Designing a nanobody against CheD

The target is the probable chemoreceptor glutamine deamidase CheD from Spongiibacter, or possibly one domain of it: MNTGRSPTSGVYRQPRREPCDEYPNIHRHWDSSHGVFAARVLPGQYYVTDRPDEMISTLLGSCIAACIRDPAVRVGGLNHFMLPDGEGDLDGLASRYGVHAMEHLINDILKRGGRRDRLEIKLFGGGRILSGLSDVGEKNIRFVREFIRVEGYGITAEDLGGEFSRKIHYFPATGRVLVKRLPASRANEVVQEEVCYERSIRKTAVSDDIELFD

The starting binder is a 125-residue nanobody: QVQLVESGGGSVQAGGSLRLSCAASGYTSSIVTMGWFRQAPGKEREGVAALRTRSGNTYYADSVKGRFTVSLDNAKNTVYLQMNSLKPEDTALYYCAASDWEDSDTEPLFYFDYWGQGTQVTVSA

Co-folded model of the target and the binder:
């Protein structure tokens, strides 16, 4: 059986970036530090893979990354989401947005042969990077914990909360997650990206376009 | 951006002790795991001991449990390996390693980006 690892001494040149037909907005590149291809997931995106030579990377402030796989068939993925801010009727819309983000990731895993009763789930993010001004991270954590509980899933590992942002590398083939806490100097970039993301989902969620959720 | 320098290697008779030191410099505040590896001639490099810097949790290979102790001096950014009851099979080049990545697994599987040059330990019968 050919594992495809030998002869991978091609460290002298960067491998070509492969296109991704099912996820056209996902940027993929060779990561020489980890010896695998890396798919970069931005806020509001998700990505599922069955490739053994691939990891999924994302940056998290107050957003959640759910890292989900079926270890029996080695299919897994990662989403990156947050709830839009809202009160009253908008709280119901925010919950539907969060359910949508989780179900799309899970359904793509199921389409590739995964089974709900085998899912391994690891959760990351939900930081309070705008200290004193926002409980967005805590709302995101509360939502995802409740989703997992209500749906009858289990949490295999987690790194949630705190007052720092994170960089995540998720290896769906093994279930391994590497987490790096980022220095405070990176906080402004992560915050700006999250603010832009929140505004876009809030604007879309309150429009007359109900196809946002399907 | 992290440099690791080992010291404290040398020769000792079986049953003796040595203490290895590894001084870290550069961006040391981001380091979350430090550990020791060894490589004997003709063998693959193997993990010996590791320490998570924030929790203080320690991990040991079965072959050294009870004989070796890993510890950290945060003020000096220095990790130590106290090696007691040394055996000839402990003879190897010992490497310090560090990572600024935490691993989600409960097994002591550490990803290490930074490596020292190694310090020789020789244990005579």
């Amino acid at each position: 059986m050919n594992t495809g690892r030998s002869p991978t001494s091609g460290v002298y040149r960067q491998p070509r970036r492969e296109p991704c037909d099912e996820y056209p907005n996902i940027h993929r590149h060779w990561d020489s530090s980890h010896g695998v291809f890396a798919a970069r997931v931005l806020p509001g995106q998700y990505y599922v893979t069955d490739r053994p030579d691939e990891m999924i990377s994302t940056l998290l402030g107050s957003c959640i990354a759910a890292c989900i796989r079926d270890p029996a068939v080695r299919v897994g993925g990662l989403n990156h989401f947050m709830l839009p801010d809202g009160e009253g009727d908008l709280d119901g819309l925010a919950s539907r947005y969060g359910v949508h983000a989780m179900e799309h990731l899970i359904n793509d895993i199921l389409k590739r042969g995964g089974r709900r009763d085998r899912l391994e789930i690891k959760l990351f993010g939900g930081g309070r990077i705008l200290s004193g001004l926002s409980d967005v991270g805590e709302k995101n954590i509360r939502f995802v914990r409740e989703f997992i509980r209500v749906e009858g899933y289990g949490i295999t590992a987690e790194d949630l909360g705190g007052e720092f942002s994170r960089k995540i590398h998720y290896f769906p083939a093994t279930g391994r997650v590497l987490v790096k806490r980022l220095p405070a100097s990176r906080a402004n970039e992560v915050v700006q990206e999250e603010v832009c993301y929140e505004r876009s989902i809030r604007k879309t969620a309150v429009s007359d376009d109900i196809e946002l959720f399907d | 951006q992290v440099q690791l320098v080992e010291s404290g290697g040398g020769s000792v008779q079986a049953g003796g002790s040595l203490r290895l030191s590894c001084a870290a410099s550069g961006y040391t505040s981001s380091i979350v795991t430090m550990g020791w590896f060894r490589q004997a001639p003709g063998k693959e490099r193997e993990g010996v001991a590791a320490l998570r810097t924030r929790s203080g949790n320690t991990y040991y290979a079965d072959s050294v449990k009870g004989r070796f102790t890993v510890s950290l001096d945060n003020a000096k950014n220095t990790v130590y390996l106290q090696m007691n009851s040394l055996k000839p099979e402990d003879t190897a080049l010992y490497y310090c390693a560090a990572s600024d990545w935490e691993d989600s697994d409960t097994e002591p599987l550490f990803y290490f980006d930074y490596w020292g040059q190694g310090t020789q330990v020789t244990v005579s019968a």

The nanobody's CDR3 loop runs alongside a target strand, making backbone hydrogen bonds to V177 and V179. The site mixes hydrophobic residues such as L178 with positive ones such as R176 and K180. Numbering is sequential along each chain, with no antibody scheme. None of these binders has been made or tested, so structures and outcomes alike are predictions. Each trial mutates the parent sequence, the best design so far.

Would D100Y, replacing an aspartate that forms a salt bridge with target K180, make the binder better? Probably not; predicted binding is worse. The tyrosine still rests against the lysine but cannot pair with its charge, which likely explains the loss.

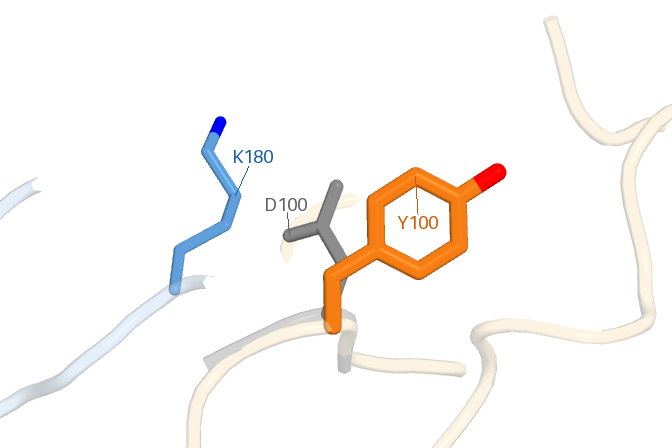
D100Y beside target K180, with the old side chain gray, the new one orange and the target blue. Throughout, dashed lines are the polar contacts of just the one model drawn; the discussion ignores those that don't recur across predictions.

Binder D103 pairs with target R176 and touches L178, while binder Y111 contacts both and hydrogen-bonds to target S33 and H34. Would D103E+Y111G be a step backward? Yes, predicted binding worsens sharply. The variant cannot be placed reliably on the target, and the blame cannot be assigned to either mutation alone.

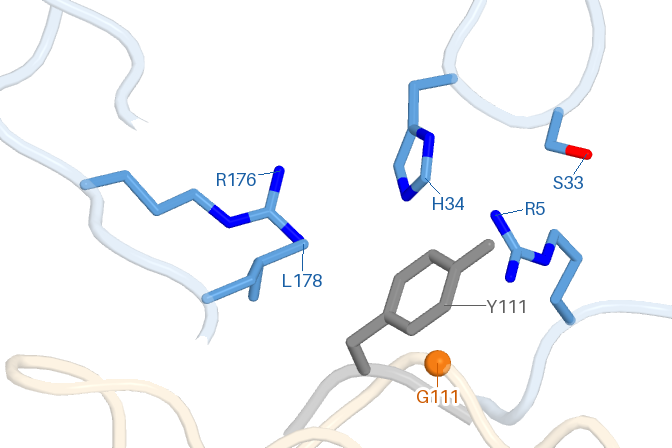
Y111G with target R5, S33, H34, R176 and L178.

Binder F110 only grazes target R176. Is the F110L variant worse at binding than the parent sequence? No, they are predicted to be comparable. Leucine makes the same glancing contact. The binder shifts, its D105 gaining a salt bridge to target R176 and its Y111 losing a hydrogen bond to target H34, changes that may offset each other.

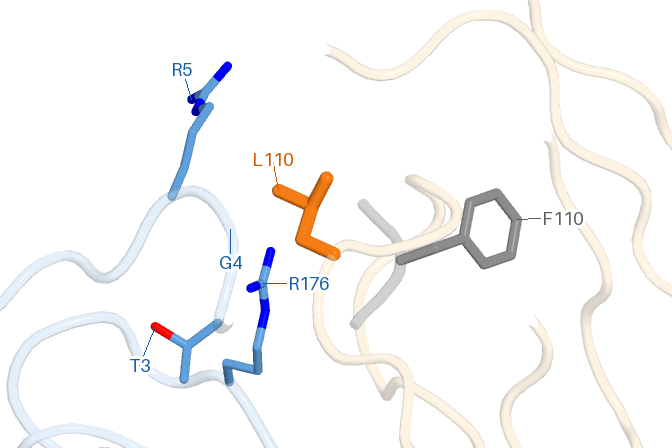
F110L with target T3, G4, R5 and R176.

Is there any binding penalty from R52Y, at a CDR2 position with no lasting target contact? None is predicted, and no bonus either. The tyrosine also finds no steady partner, so the position probably matters little to the interface.

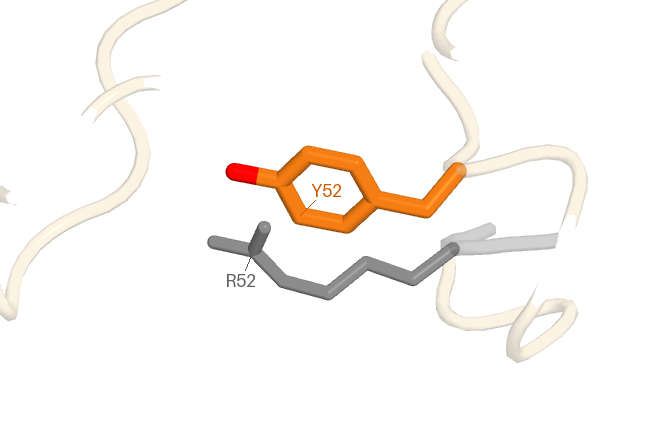
R52Y, with no target residue near enough to draw.

Binder S104 sits against target F124 and shares a backbone hydrogen bond with V177. Would S104K improve things? Probably not; modelled binding looks unchanged. Lysine keeps those contacts, reaches target V179 and forms a salt bridge with target D159. Binder D105 loses its bridge to target K122, however, perhaps cancelling the gain.

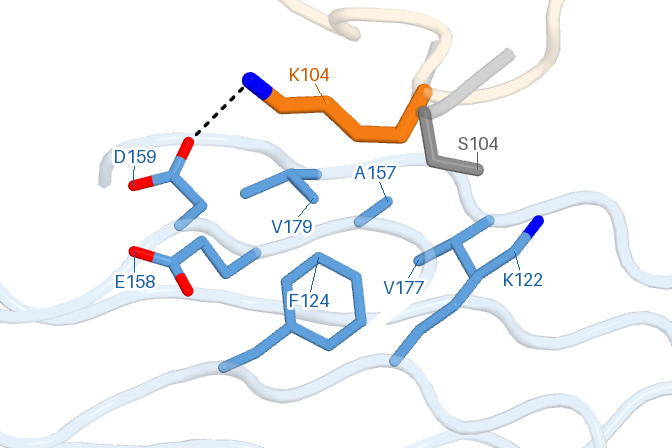
S104K with target K122, F124, D159, V177 and V179.

Binder D100 pairs with target K180, and its neighbor W101 nestles among target K167, H169, L178, V179 and K180. Would D100W+W101T set the binder back? Yes, predicted binding is far worse. No dependable bound arrangement emerges. Losing the broad ring at 101 is a plausible cause, but the charge at 100 disappears too.

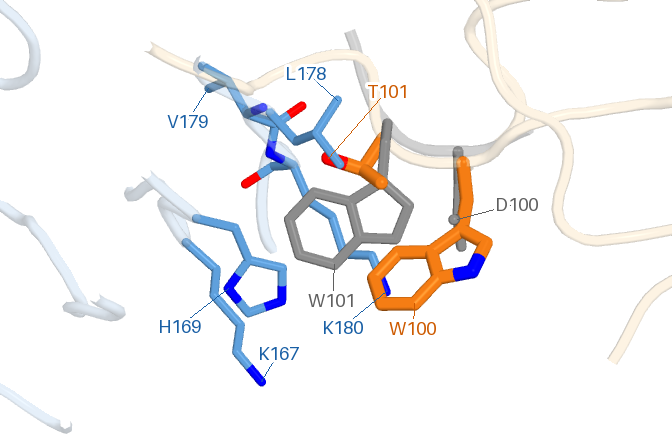
D100W+W101T laid onto the earlier design's pose, with target K167, H169, L178, V179 and K180.

S104T+Y111L changes the serine beside target F124 and the tyrosine bonded to target S33 and H34. Does this variant bind worse than the parent sequence? No, the prediction is about the same. The binder shifts, with threonine preserving serine's contacts and leucine merely brushing target L178. The tyrosine's hydrogen bonds seem dispensable, at least in this pairing.

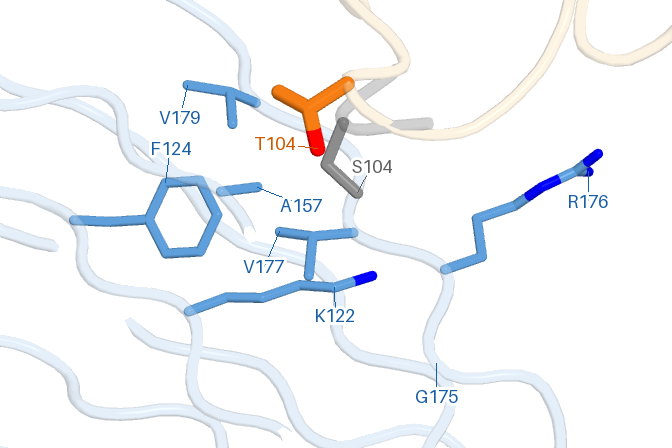
S104T with target K122, F124, R176, V177 and V179.

Any penalty from S104G, which removes the side chain lying against target F124? Yes, a penalty is predicted. The backbone bond to target V177 survives, but the F124 contact goes, and binder D103 comes away from target L178. Glycine may offer too little surface and leave the loop too flexible.

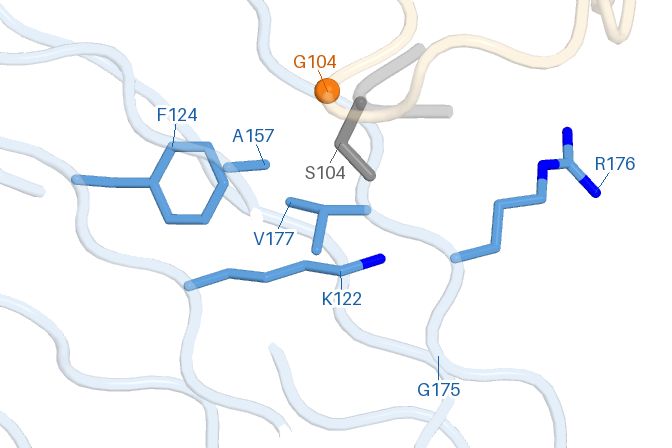
S104G with target K122, F124, R176 and V177.

Would S104E, at that same serine beside target F124 and V177, make a better binder? Probably not; the prediction is worse. There is no trustworthy structure to inspect. Since lysine here can reach target D159, glutamate might be repelled by that same acid.

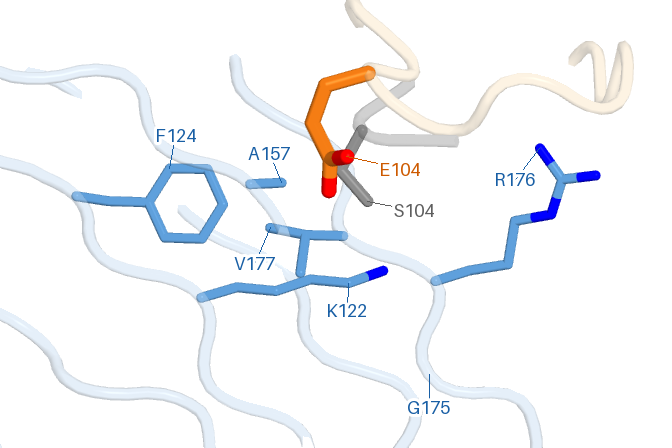
S104E with target K122, F124, A157 and V177.

Binder F110 skims target R176, and binder F112 has no stable contact. Would F110Y+F112Y be a step backward? No, it is a predicted step forward, and both mutations enter the parent sequence. The binder repositions, with Y110 resting on target R176 and Y112 still unengaged. Binder D105 gains a salt bridge to that arginine, while binder D100 loses its bridge to target K180. A closer fit around the arginine may explain the gain, though neither mutation is tested alone.

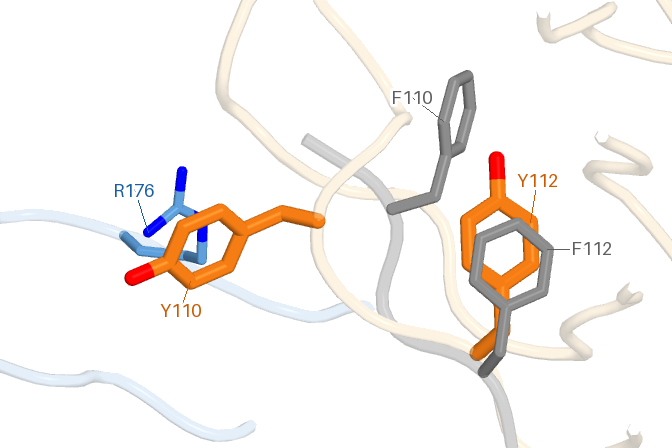
F110Y+F112Y with target R176.

Binder D100 now touches target K180 without a salt bridge. Is the D100E variant worse than the parent sequence? No, it is predicted to bind better, and the mutation is kept. Glutamate restores the bridge, probably because its extra methylene lets the same charge reach the lysine from the shifted position.

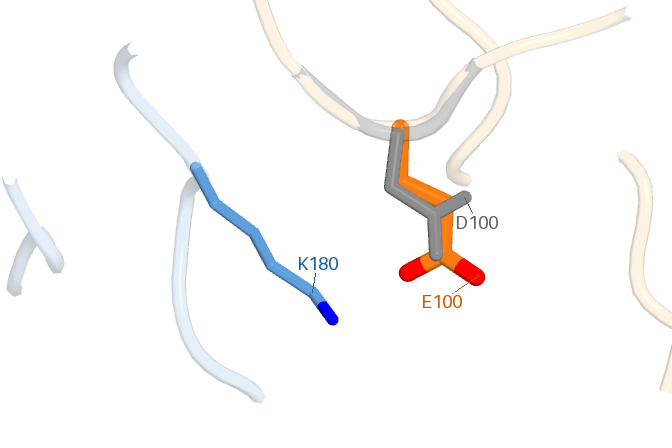
D100E with target K180.

Any binding cost from D105L, replacing the aspartate that lies against target R176 and pairs with its charge? Yes, a large one is predicted. Leucine finds no lasting contact and the binder moves: its Y111 picks up target H169 and F171, while its Y110 leaves target L178. The lost salt bridge likely helps hold the loop in place.

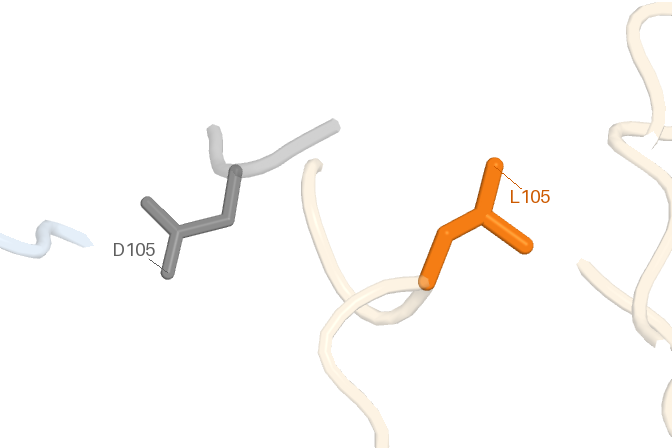
D105L, with the old binder laid onto the new pose and no target residue near enough to draw.

Binder E102 shares a backbone hydrogen bond with target V179. Would E102L make the binder better? Probably not; computed binding is worse. The backbone bond remains, while binder Y110 loses contact with target R5. The contacts at 102 itself do not explain the result.

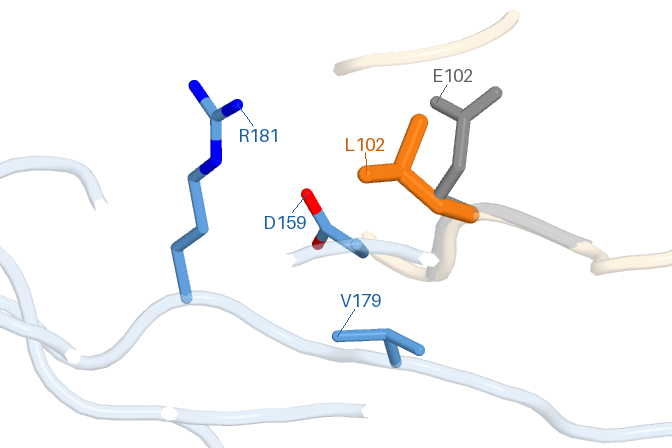
E102L with target D159, V179 and R181.

Would W101M, swapping the tryptophan that spans target K167, H169 and L178 through K180, be a setback? Yes, predicted binding falls steeply. The variant has no reliable placement on the target. Methionine is hydrophobic too, so the site probably needs the breadth and rigidity of the ring.

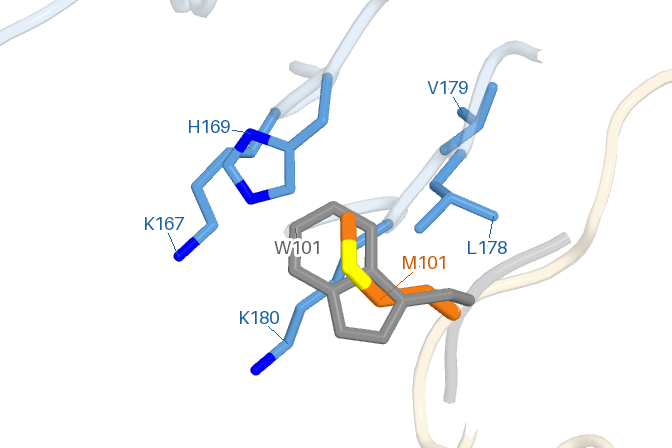
W101M with target K167, H169, L178, V179 and K180.

Binder E107 makes only faint contact with target R176. Is E107D worse than the parent sequence? No, its predicted binding is better, and it carries forward. The shorter acid hydrogen-bonds to target N2. Binder framework residue R45 gains bonds to the backbone of target T3 and G4, and binder Y110 gains one to target R5. Aspartate may let the target's N-terminal segment settle against the nanobody.

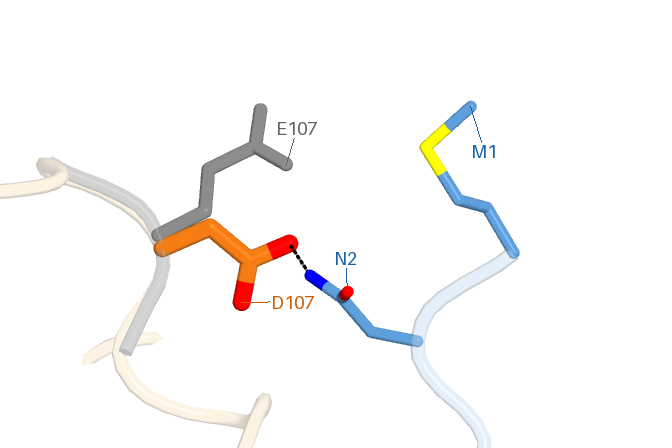
E107D with target M1 and N2.

Binder E102 still holds its backbone bond to target V179. Any penalty from E102L in this updated parent sequence? Yes, a penalty is predicted again. That bond persists and binder S104 gains contact with target K122, but hydrogen bonds from binder R45 and Y110 to target T3 and R5 are lost. Both E102L trials disturb contacts with the target's N-terminus, suggesting an indirect effect.

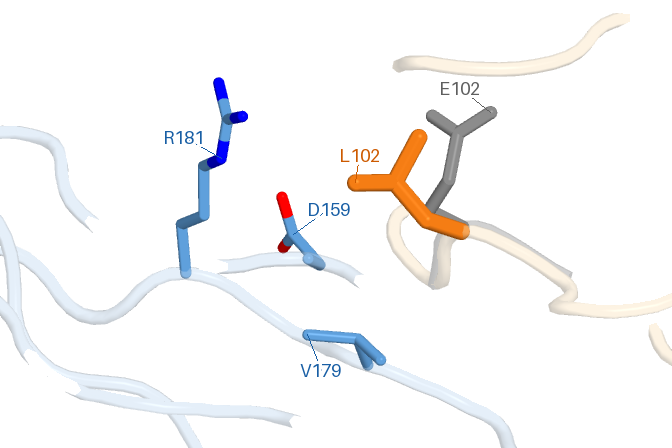
E102L with target D159, V179 and R181.

The best design carries D100E+E107D+F110Y+F112Y and is predicted to bind far better than the start, with a confidently modelled interface: QVQLVESGGGSVQAGGSLRLSCAASGYTSSIVTMGWFRQAPGKEREGVAALRTRSGNTYYADSVKGRFTVSLDNAKNTVYLQMNSLKPEDTALYYCAASEWEDSDTDPLYYYDYWGQGTQVTVSA

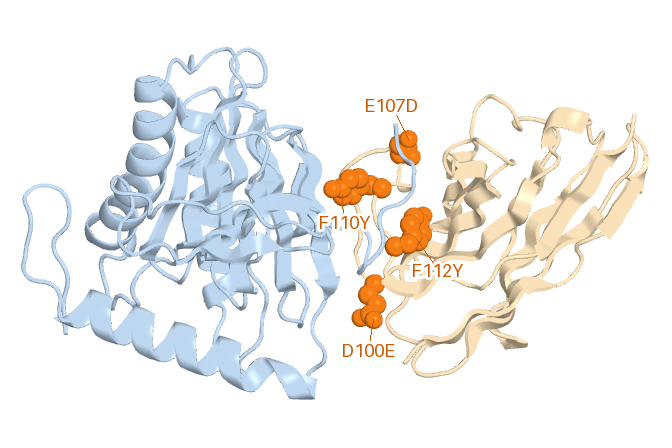
The final complex, with the target pale blue, the binder pale orange and side chains that differ from the start as orange spheres.

For this target, the predictions favor a CDR3 that pairs its backbone at 102 and 104 with target V179 and V177, anchored by tryptophan at 101. Around that core they favor acids facing positive residues: glutamate at 100 for target K180, and aspartate at 105 for target R176. Binder D103 pairs with that arginine too, though it is never changed alone.

They also favor engaging the target's N-terminal segment, with a short acid at 107 and the tyrosine pair at 110 and 112, whose backbones both bond to target R5 in the final model. Binder framework residues F37, R45 and W115 meet the same segment. Position 104 tolerates serine, lysine or, alongside Y111L, threonine. The predictions argue against glycine or glutamate at 104, tyrosine at 100, methionine at 101, leucine at 102 or 105, and the combinations D103E+Y111G and D100W+W101T.